# Designing a minibinder against a Paenibacillus helix-turn-helix domain protein

Target, a helix-turn-helix domain protein from Paenibacillus: MAIGQFGPALEEVLKRKGETRGAAGAAAHVDASLIGKIIKGTRKPSEEVMASTTTHYDDGQLYIAAAGEVTGGAFAPWLNNVDLHRASVLIKSIEEIKEVLAISGQAPISKTNEQIDESERQQIKRLLMETVEAITALTHLAAVLCKEYSFSWLATWKEHRSMLKAKKYMK

Starting binder: MTHDEFLDSPDGQRFAAAAIDYYANAEPTADPRDFGRYVAANFPGEDPDYMARAYDYWLRHRR

Predicted complex (target, then binder):
Amino acid sequence: MAIGQFGPALEEVLKRKGETRGAAGAAAHVDASLIGKIIKGTRKPSEEVMASTTTHYDDGQLYIAAAGEVTGGAFAPWLNNVDLHRASVLIKSIEEIKEVLAISGQAPISKTNEQIDESERQQIKRLLMETVEAITALTHLAAVLCKEYSFSWLATWKEHRSMLKAKKYMK
Amino acid sequence: MTHDEFLDSPDGQRFAAAAIDYYANAEPTADPRDFGRYVAANFPGEDPDYMARAYDYWLRHRR
């Protein structure tokens, strides 16, 4: 089942950039009518359309929505009903980081799955849930910083990837 | 004034700087008087009573 976030994300990117559905269609080598159907949610975007539009617009929200479509929702979702002002998103990110830190000492991760009881399993589950909440907040912060200060989302991740290889965390 | 318009105003930007500092360096609460005391101690030149009211407004409008 489609997650349905790509169409709304594309519409917001076009509105924010003052671009037409025809321009999006040209970037993806499809006509404007197909872009309109994707925005309405009556047509599922192909991986090719998502790849070409994300590369063309280089927008964090659009990339996040595309990742959700490809993974079937197994990725940080875009939040469409929260305060996305850059200051508020930073504060939310700080809150989530602190919540992970606050509970990390209580999670009995030195024990194996066979060694924990149900109470300990719930403590580990709480750490897991706080972790995904922090990932979601930080993903939004990265997208908002790119939008507000004109950083390239794609270039940021390429630079990060290069640094990880230089540090030998990736081959 | 909308939430975004406030946060982008000169007064809102000073508020945001103090609120970011508060969340980064202290134990924030929902009580605006706690924020006002934090501002009084850490941001000389800012009006703690105004900052407490801005905090209360911001809390009601953040989601």
């Amino acid at each position: 089942m489609a997650i349905g976030q790509f169409g709304p994300a594309l519409e917001e990117v076009l509105k924010r950039k003052g671009e037409t559905r025809g321009a999006a269609g040209a970037a993806a080598h499809v006509d404007a009518s197909l872009i309109g159907k994707i925005i309405k949610g009556t047509r599922k975007p192909s991986e090719e359309v998502m790849a070409s539009t994300t590369t063309h617009y280089d927008d964090g929200q659009l990339y996040i929505a595309a990742a959700g479509e490809v993974t079937g929702g197994a990725f940080a979702p875009w939040l469409n009903n929260v305060d996305l002002h850059r200051a508020s998103v930073l504060i939310k990110s700080i809150e989530e980081i602190k919540e992970v830190l606050a509970i990390s000492g209580q999670a009995p991760i030195s024990k194996t799955n066979e060694q924990i009881d149900e109470s300990e399993r719930q403590q580990i589950k709480r750490l897991l849930m706080e972790t995904v909440e922090a990932i979601t907040a930080l993903t939004h912060l990265a997208a908002v910083l790119c939008k507000e200060y004109s950083f390239s989302w794609l270039a940021t991740w390429k630079e990060h990837r290069s640094m990880l290889k230089a540090k030998k965390y990736m081959k | 004034m909308t939430h975004d318009e406030f946060l982008d105003s000169p007064d809102g930007q000073r508020f945001a700087a103090a609120a970011i500092d508060y969340y980064a360096n202290a134990e924030p609460t929902a009580d605006p008087r706690d924020f006002g005391r934090y501002v009084a101690a850490n941001f000389p030149g800012e009006d703690p009573d105004y900052m407490a009211r801005a905090y209360d407004y911001w809390l009601r409008h953040r989601r």

All structures here were predicted, and every statement about binding was inferred from them rather than measured.

1. The first design changed the binder's tyrosine 23 to phenylalanine and alanine 24 to valine. Tyr23 had packed on the target's Ile91 and Glu95, with a backbone hydrogen bond to Lys98, while Ala24 only grazed Ile94 and Lys98. The modelled interaction was essentially unchanged, so the starting binder remained the parent, the best design so far. Phe23 kept the tyrosine's contacts, suggesting the hydroxyl was dispensable. Val24 packed on Ile94 and added a backbone hydrogen bond to Lys98, without net benefit.

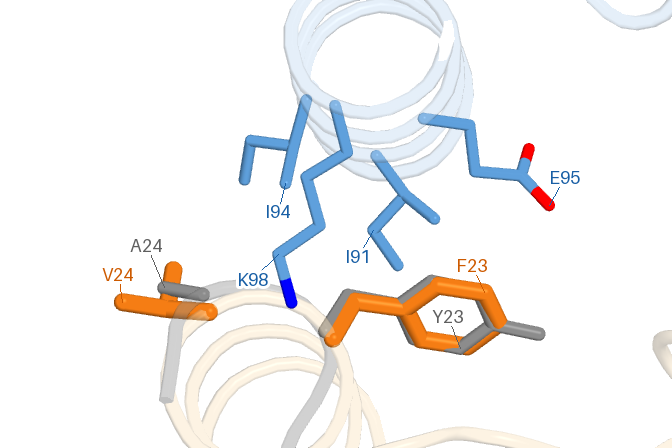
Tyrosine 23 to phenylalanine and alanine 24 to valine beside target Ile91, Ile94, Glu95 and Lys98, with old side chains gray, new ones orange and target residues blue. Each close-up shows one of several predicted models, with close polar atoms joined by dashes; a bond that most other predictions lack is treated as absent in the text.

2. Alanine 24 to valine was next paired with histidine 3 to leucine, in the first helix, where His3 had packed on and hydrogen-bonded to the target's Asp83. The modelled interaction got stronger, and this became the parent. Val24 again met Ile94 and Lys98, while Leu3 hardly reached Asp83. The binder's Arg63 gained a backbone hydrogen bond to Asp83, its Asp4 no longer crowded that like charge, and its Trp58 lost a hydrogen bond to the target's Ser88. Nonpolar packing and reduced repulsion may both have helped.

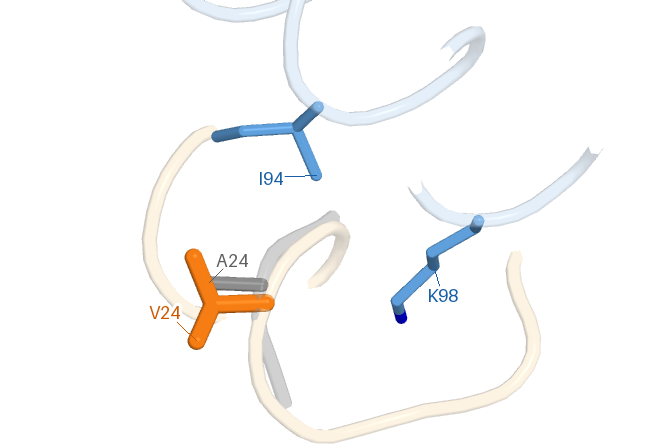
Alanine 24 to valine, with target Ile94 and Lys98.

3. Leucine 7 to isoleucine, tyrosine 23 to asparagine and histidine 61 to arginine came together. Leu7 had rested on the target's His85, Tyr23 on Ile91 and Glu95, and His61 lightly on Asp83. The modelled interaction weakened. Ile7 still packed on His85 and Arg61 found no steady partner. Asn23 kept only the backbone bond to Lys98, so losing the ring's packing was a likely cost.

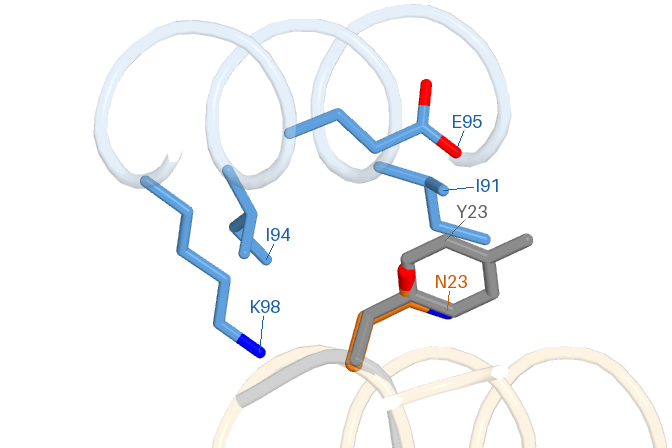
Tyrosine 23 to asparagine, with target Ile91, Ile94, Glu95 and Lys98.

4. This design changed leucine 3 to isoleucine and alanine 26 to glycine. Leu3 had brushed the target's Asp83, and Ala26, in a loop, made a backbone hydrogen bond to Lys98. The result was a weaker modelled interaction. Both contacts survived, but the binder's Asp4 was again close to Asp83. That repulsion, or a looser loop, may have contributed.

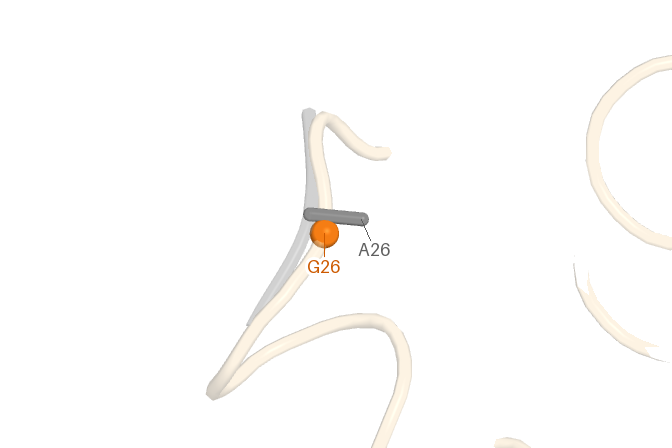
Alanine 26 to glycine, with no target residue near enough to draw.

5. Valine 24 to tyrosine and tryptophan 58 to threonine altered residues that packed on the target's Ile94 and Ile91, respectively. With them came arginine 63 to tryptophan, at the binder's C-terminus, which had contacted Asn81, Val82 and Asp83. The modelled interaction became much weaker, and the binder could not be placed reliably. Any of these sizeable changes could have been responsible.

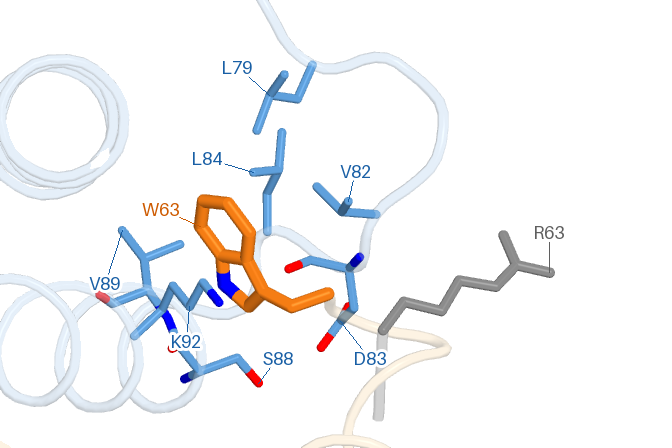
Arginine 63 to tryptophan, with target residues including Val82, Asp83 and Ser88.

6. The changes here were isoleucine 20 to leucine, asparagine 25 to proline and histidine 61 to valine. Ile20 had packed on the target's Leu90 and Ile91, while Asn25 and His61 skimmed Lys98 and Asp83, respectively. Again the modelled interaction weakened sharply, leaving no trustworthy pose. Proline may have distorted the end of the second helix, whose backbone bonded to Lys98.

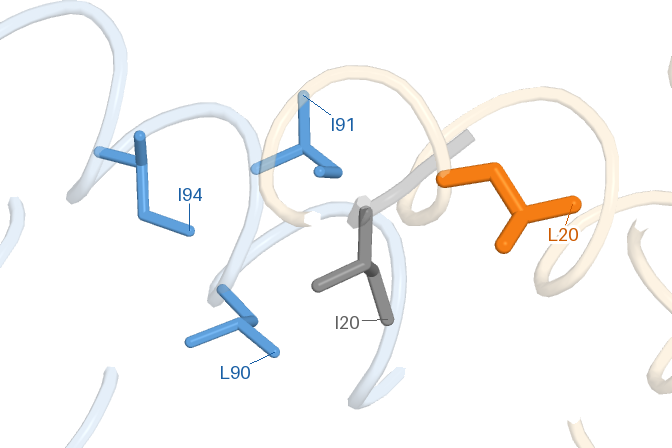
Isoleucine 20 to leucine, with target Leu90, Ile91 and Ile94.

7. Leucine 3 to alanine, aspartate 4 to serine and valine 24 to alanine shortened residues lying against the target's Asp83, His85 and Ile94, respectively. The modelled interaction got weaker. Ala3 and Ser4 kept their predecessors' contacts, but Ala24 gave up the Ile94 packing and the Lys98 bond, and the binder's Arg63 lost hydrogen bonds to Asn81 and Asp83. Either loss could have mattered.

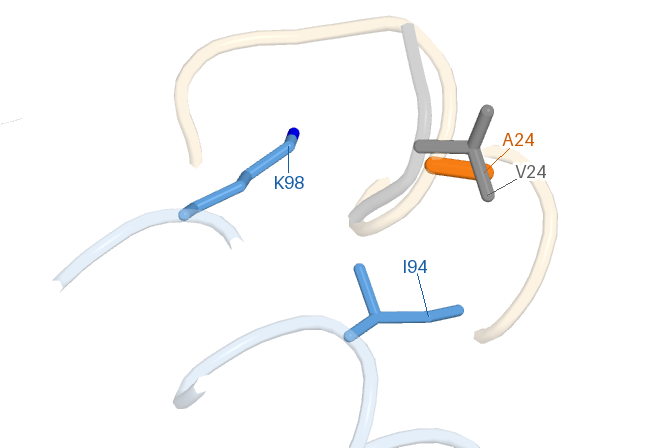
Valine 24 to alanine, with target Ile94 and Lys98.

8. Leucine 7 to valine accompanied arginine 63 to phenylalanine. Leu7 had packed on the target's His85, and Arg63 on the loop preceding it. A far weaker modelled interaction followed, with no dependable placement. Valine is shorter and less suited to a helix, and phenylalanine lacks arginine's polar groups, so both were suspects.

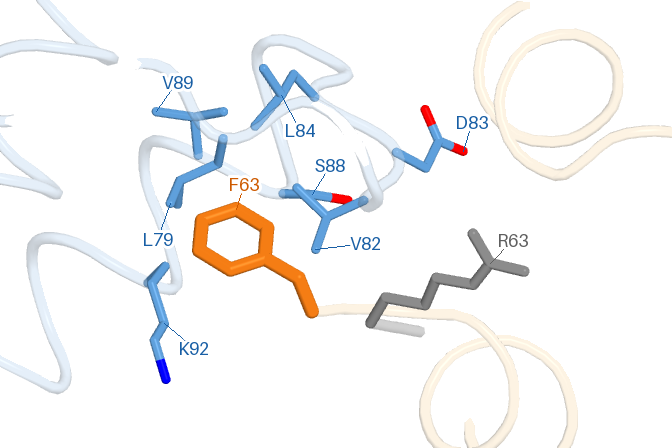
Arginine 63 to phenylalanine, with target residues including Val82, Asp83 and Ser88.

9. This design took leucine 7 to alanine and aspartate 8 to tyrosine. Both had contacted the target's His85, Asp8 through a hydrogen bond, and Asp8 also formed a salt bridge with Arg86. The modelled interaction was greatly weakened. Both new residues packed on His85, and the binder's Ile20 reached Ala87, but the hydrogen bond and salt bridge were gone. Packing apparently could not replace the carboxylate, though the smaller Ala7 may have shared the blame.

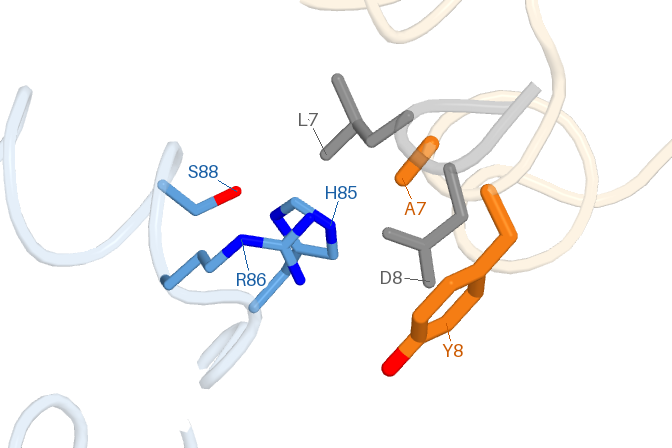
Leucine 7 to alanine and aspartate 8 to tyrosine, with target His85, Arg86 and Ser88.

10. Aspartate 4 to arginine and valine 24 to glutamate replaced residues packed on the target's His85 and Ile94, respectively. The modelled interaction came out weaker. Arg4 stayed on His85 and formed a salt bridge with Glu148, but approached the positively charged Arg86 and Lys147. Glu24 lost the Ile94 packing. These costs probably outweighed the gains, which included a restored bond from the binder's Trp58 to Ser88.

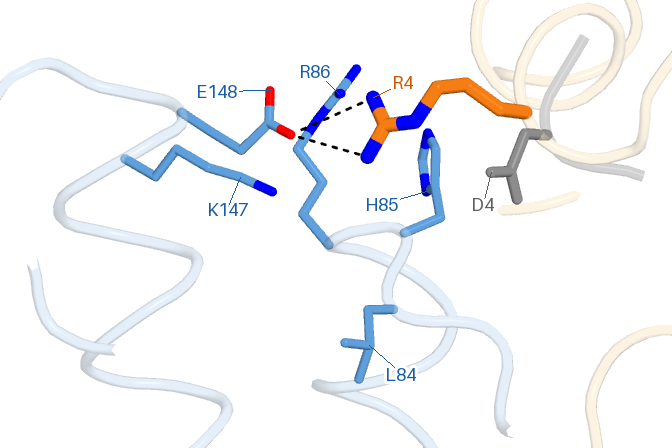
Aspartate 4 to arginine, with target His85, Arg86, Lys147 and Glu148.

11. Leucine 3 to valine and alanine 16 to glycine were combined with tyrosine 23 to phenylalanine. Leu3 and Ala16 had made glancing contact with the target's Asp83 and Ala87, respectively, and Tyr23 packed on Ile91 and Glu95. This weakened the modelled interaction. Phe23 preserved its contacts, whereas Val3 and Gly16 had no steady ones. Glycine may also have destabilized the second helix.

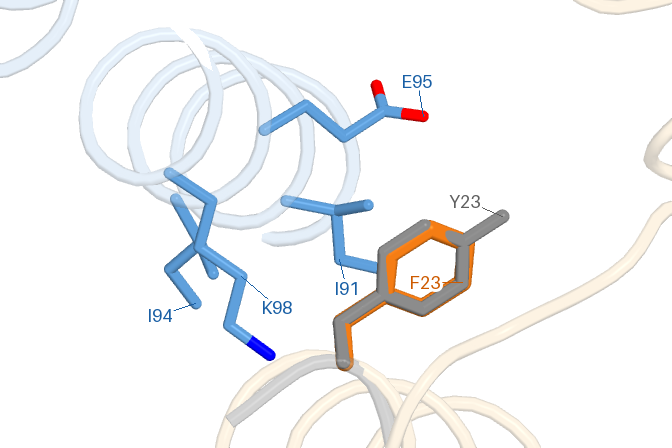
Tyrosine 23 to phenylalanine, with target Ile91, Ile94, Glu95 and Lys98.

12. A single change, tryptophan 58 to phenylalanine, altered the fourth-helix residue packed on the target's Ile91. The modelled interaction strengthened, making this the new parent. Phe58 packed on Ile91 too, and the binder's Asp4 returned close to Asp83, so the contacts alone did not explain the gain. With the Ser88 bond already absent in the parent, a smaller, wholly nonpolar ring may simply have fitted better.

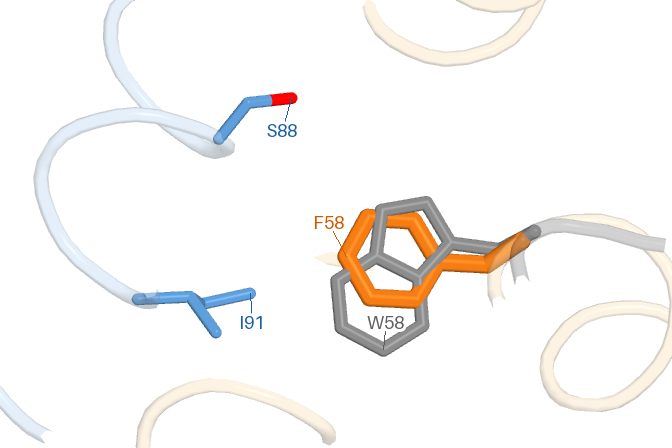
Tryptophan 58 to phenylalanine, with target Ser88 and Ile91.

13. Next came alanine 26 to valine, proline 28 to valine and arginine 63 to proline. Ala26 had bonded to the target's Lys98, which Pro28 grazed. Arg63 had packed on Val82, hydrogen-bonded to Asn81 and Asp83, and now also formed a salt bridge with Asp83. The modelled interaction got much weaker. Pro63 packed on Val82 and Asp83 without any polar bonds. Val26 held Lys98, but Val28 lost touch, and the binder's Val24 left Ile94 and Lys98, suggesting damage at both ends of the interface.

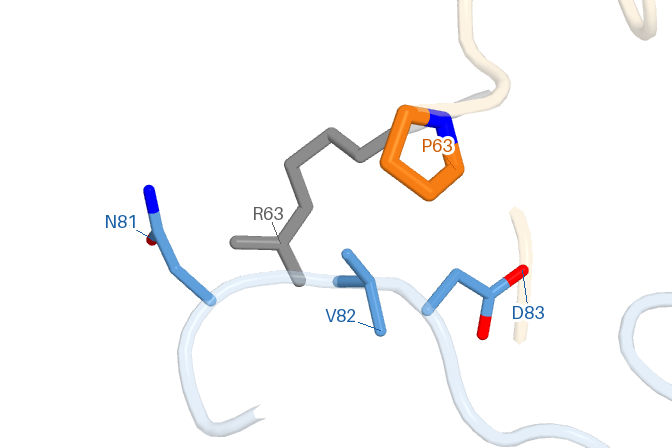
Arginine 63 to proline, with target Asn81, Val82 and Asp83.

14. Leucine 7 to lysine, alanine 16 to isoleucine and arginine 63 to leucine replaced residues facing the target's His85, Ala87 and Asn81–Asp83 loop, respectively. The modelled interaction fell away steeply, and no convincing pose emerged. Positive charge near Arg86, crowding at Ala87 and a nonpolar terminal side chain were all possible causes.

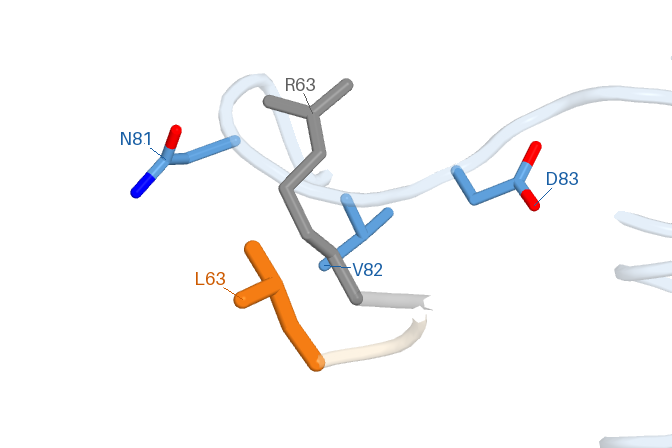
Arginine 63 to leucine, with target Asn81, Val82 and Asp83.

15. Tyrosine 23 to phenylalanine returned, with histidine 61 to asparagine and arginine 63 to lysine. Tyr23 had lain on the target's Ile91 and Glu95, His61 at the edge of Asp83, and Arg63 along the Asn81–Asp83 loop. The modelled interaction grew stronger, and all three changes passed into the parent. Phe23 and Asn61 kept the old contacts. Lys63 retained the Val82 packing and backbone bond to Asp83, but not the salt bridge or the Asn81 bond. The contacts offered no clear reason for the gain.

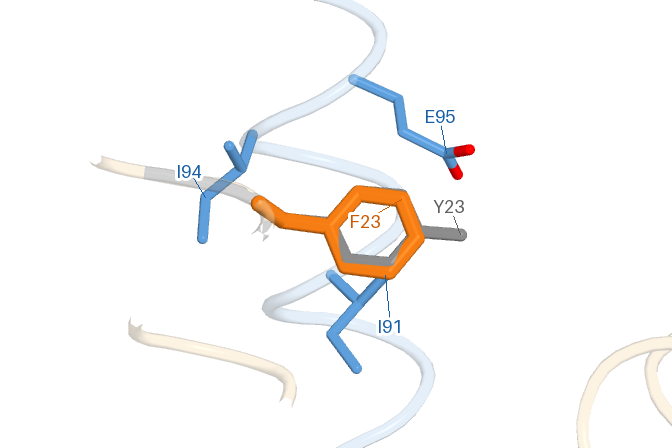
Tyrosine 23 to phenylalanine, with target Ile91, Ile94 and Glu95.

16. Aspartate 21 to serine, alanine 41 to glutamate and aspartate 56 to glutamate involved helical positions without steady target contacts. The modelled interaction stayed about the same, and the parent was kept. The new residues found no partners either, which probably explained the indifference.

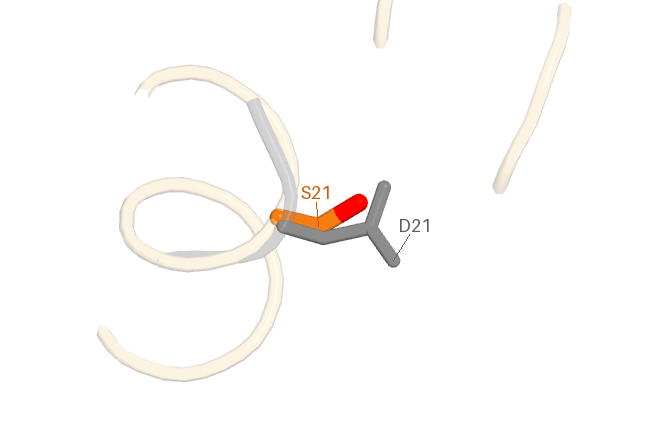
Aspartate 21 to serine, with no target residue near enough to draw.

17. This design changed aspartate 8 to serine, phenylalanine 58 to histidine and lysine 63 to arginine. Asp8 had bonded to the target's His85 and Arg86, Phe58 packed on Ile91, and Lys63 met Val82 and Asp83. The modelled interaction was far weaker. Arg63 recovered the Asn81 bond and Asp83 salt bridge, but Ser8 scarcely reached His85 and lost Arg86, while His58 only brushed Ile91. Those losses were the likelier cause.

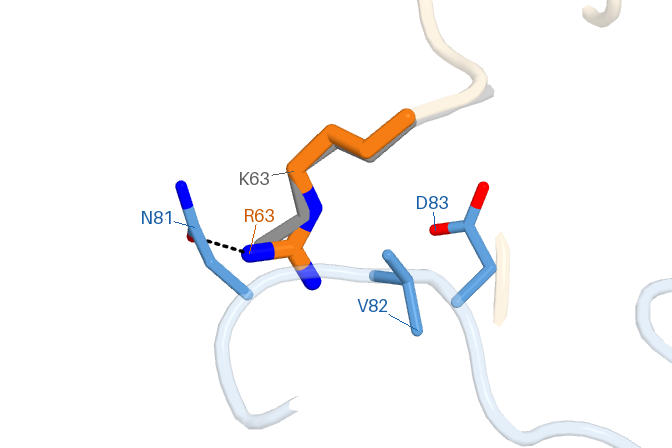
Lysine 63 to arginine, with target Asn81, Val82 and Asp83.

Design 15 was the best overall, with a much stronger modelled interaction than the starting binder. It carried Leu3, Phe23, Val24, Phe58, Asn61 and Lys63.

Final binder: MTLDEFLDSPDGQRFAAAAIDYFVNAEPTADPRDFGRYVAANFPGEDPDYMARAYDYFLRNRK

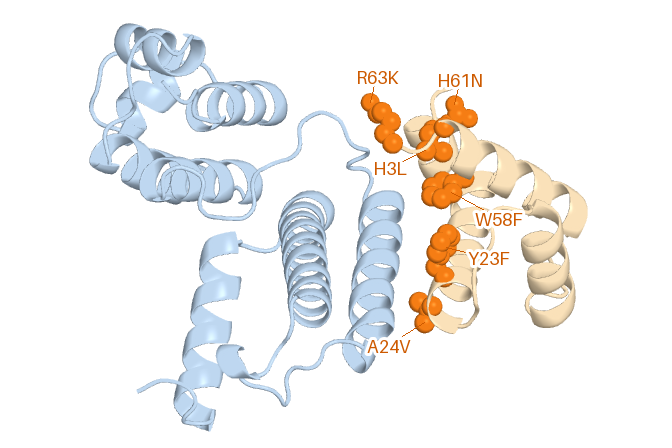
The final complex, with the target pale blue, the binder pale orange and side chains differing from the start as orange spheres.

The predictions favored nonpolar cover for the target's Leu90, Ile91 and Ile94, supplied by the binder's Ile20, an aromatic ring at 23, valine at 24 and phenylalanine at 58. Only the last was tested as a single change, so the other preferences were less certain. Around this patch, the best design paired its Leu7 with the target's His85, its Asp8 with His85 and Arg86, and its Arg62 with Glu95. It held Lys98 through backbone bonds at positions 23, 24 and 26, and placed a long, basic residue at 63 against Val82 and Asp83. The predictions argued against losing the carboxylate at 8, adding positive charge near Arg86, putting polar residues at 23, 24 or 58 or nonpolar ones at 63, and introducing glycine or proline in or just after the second helix.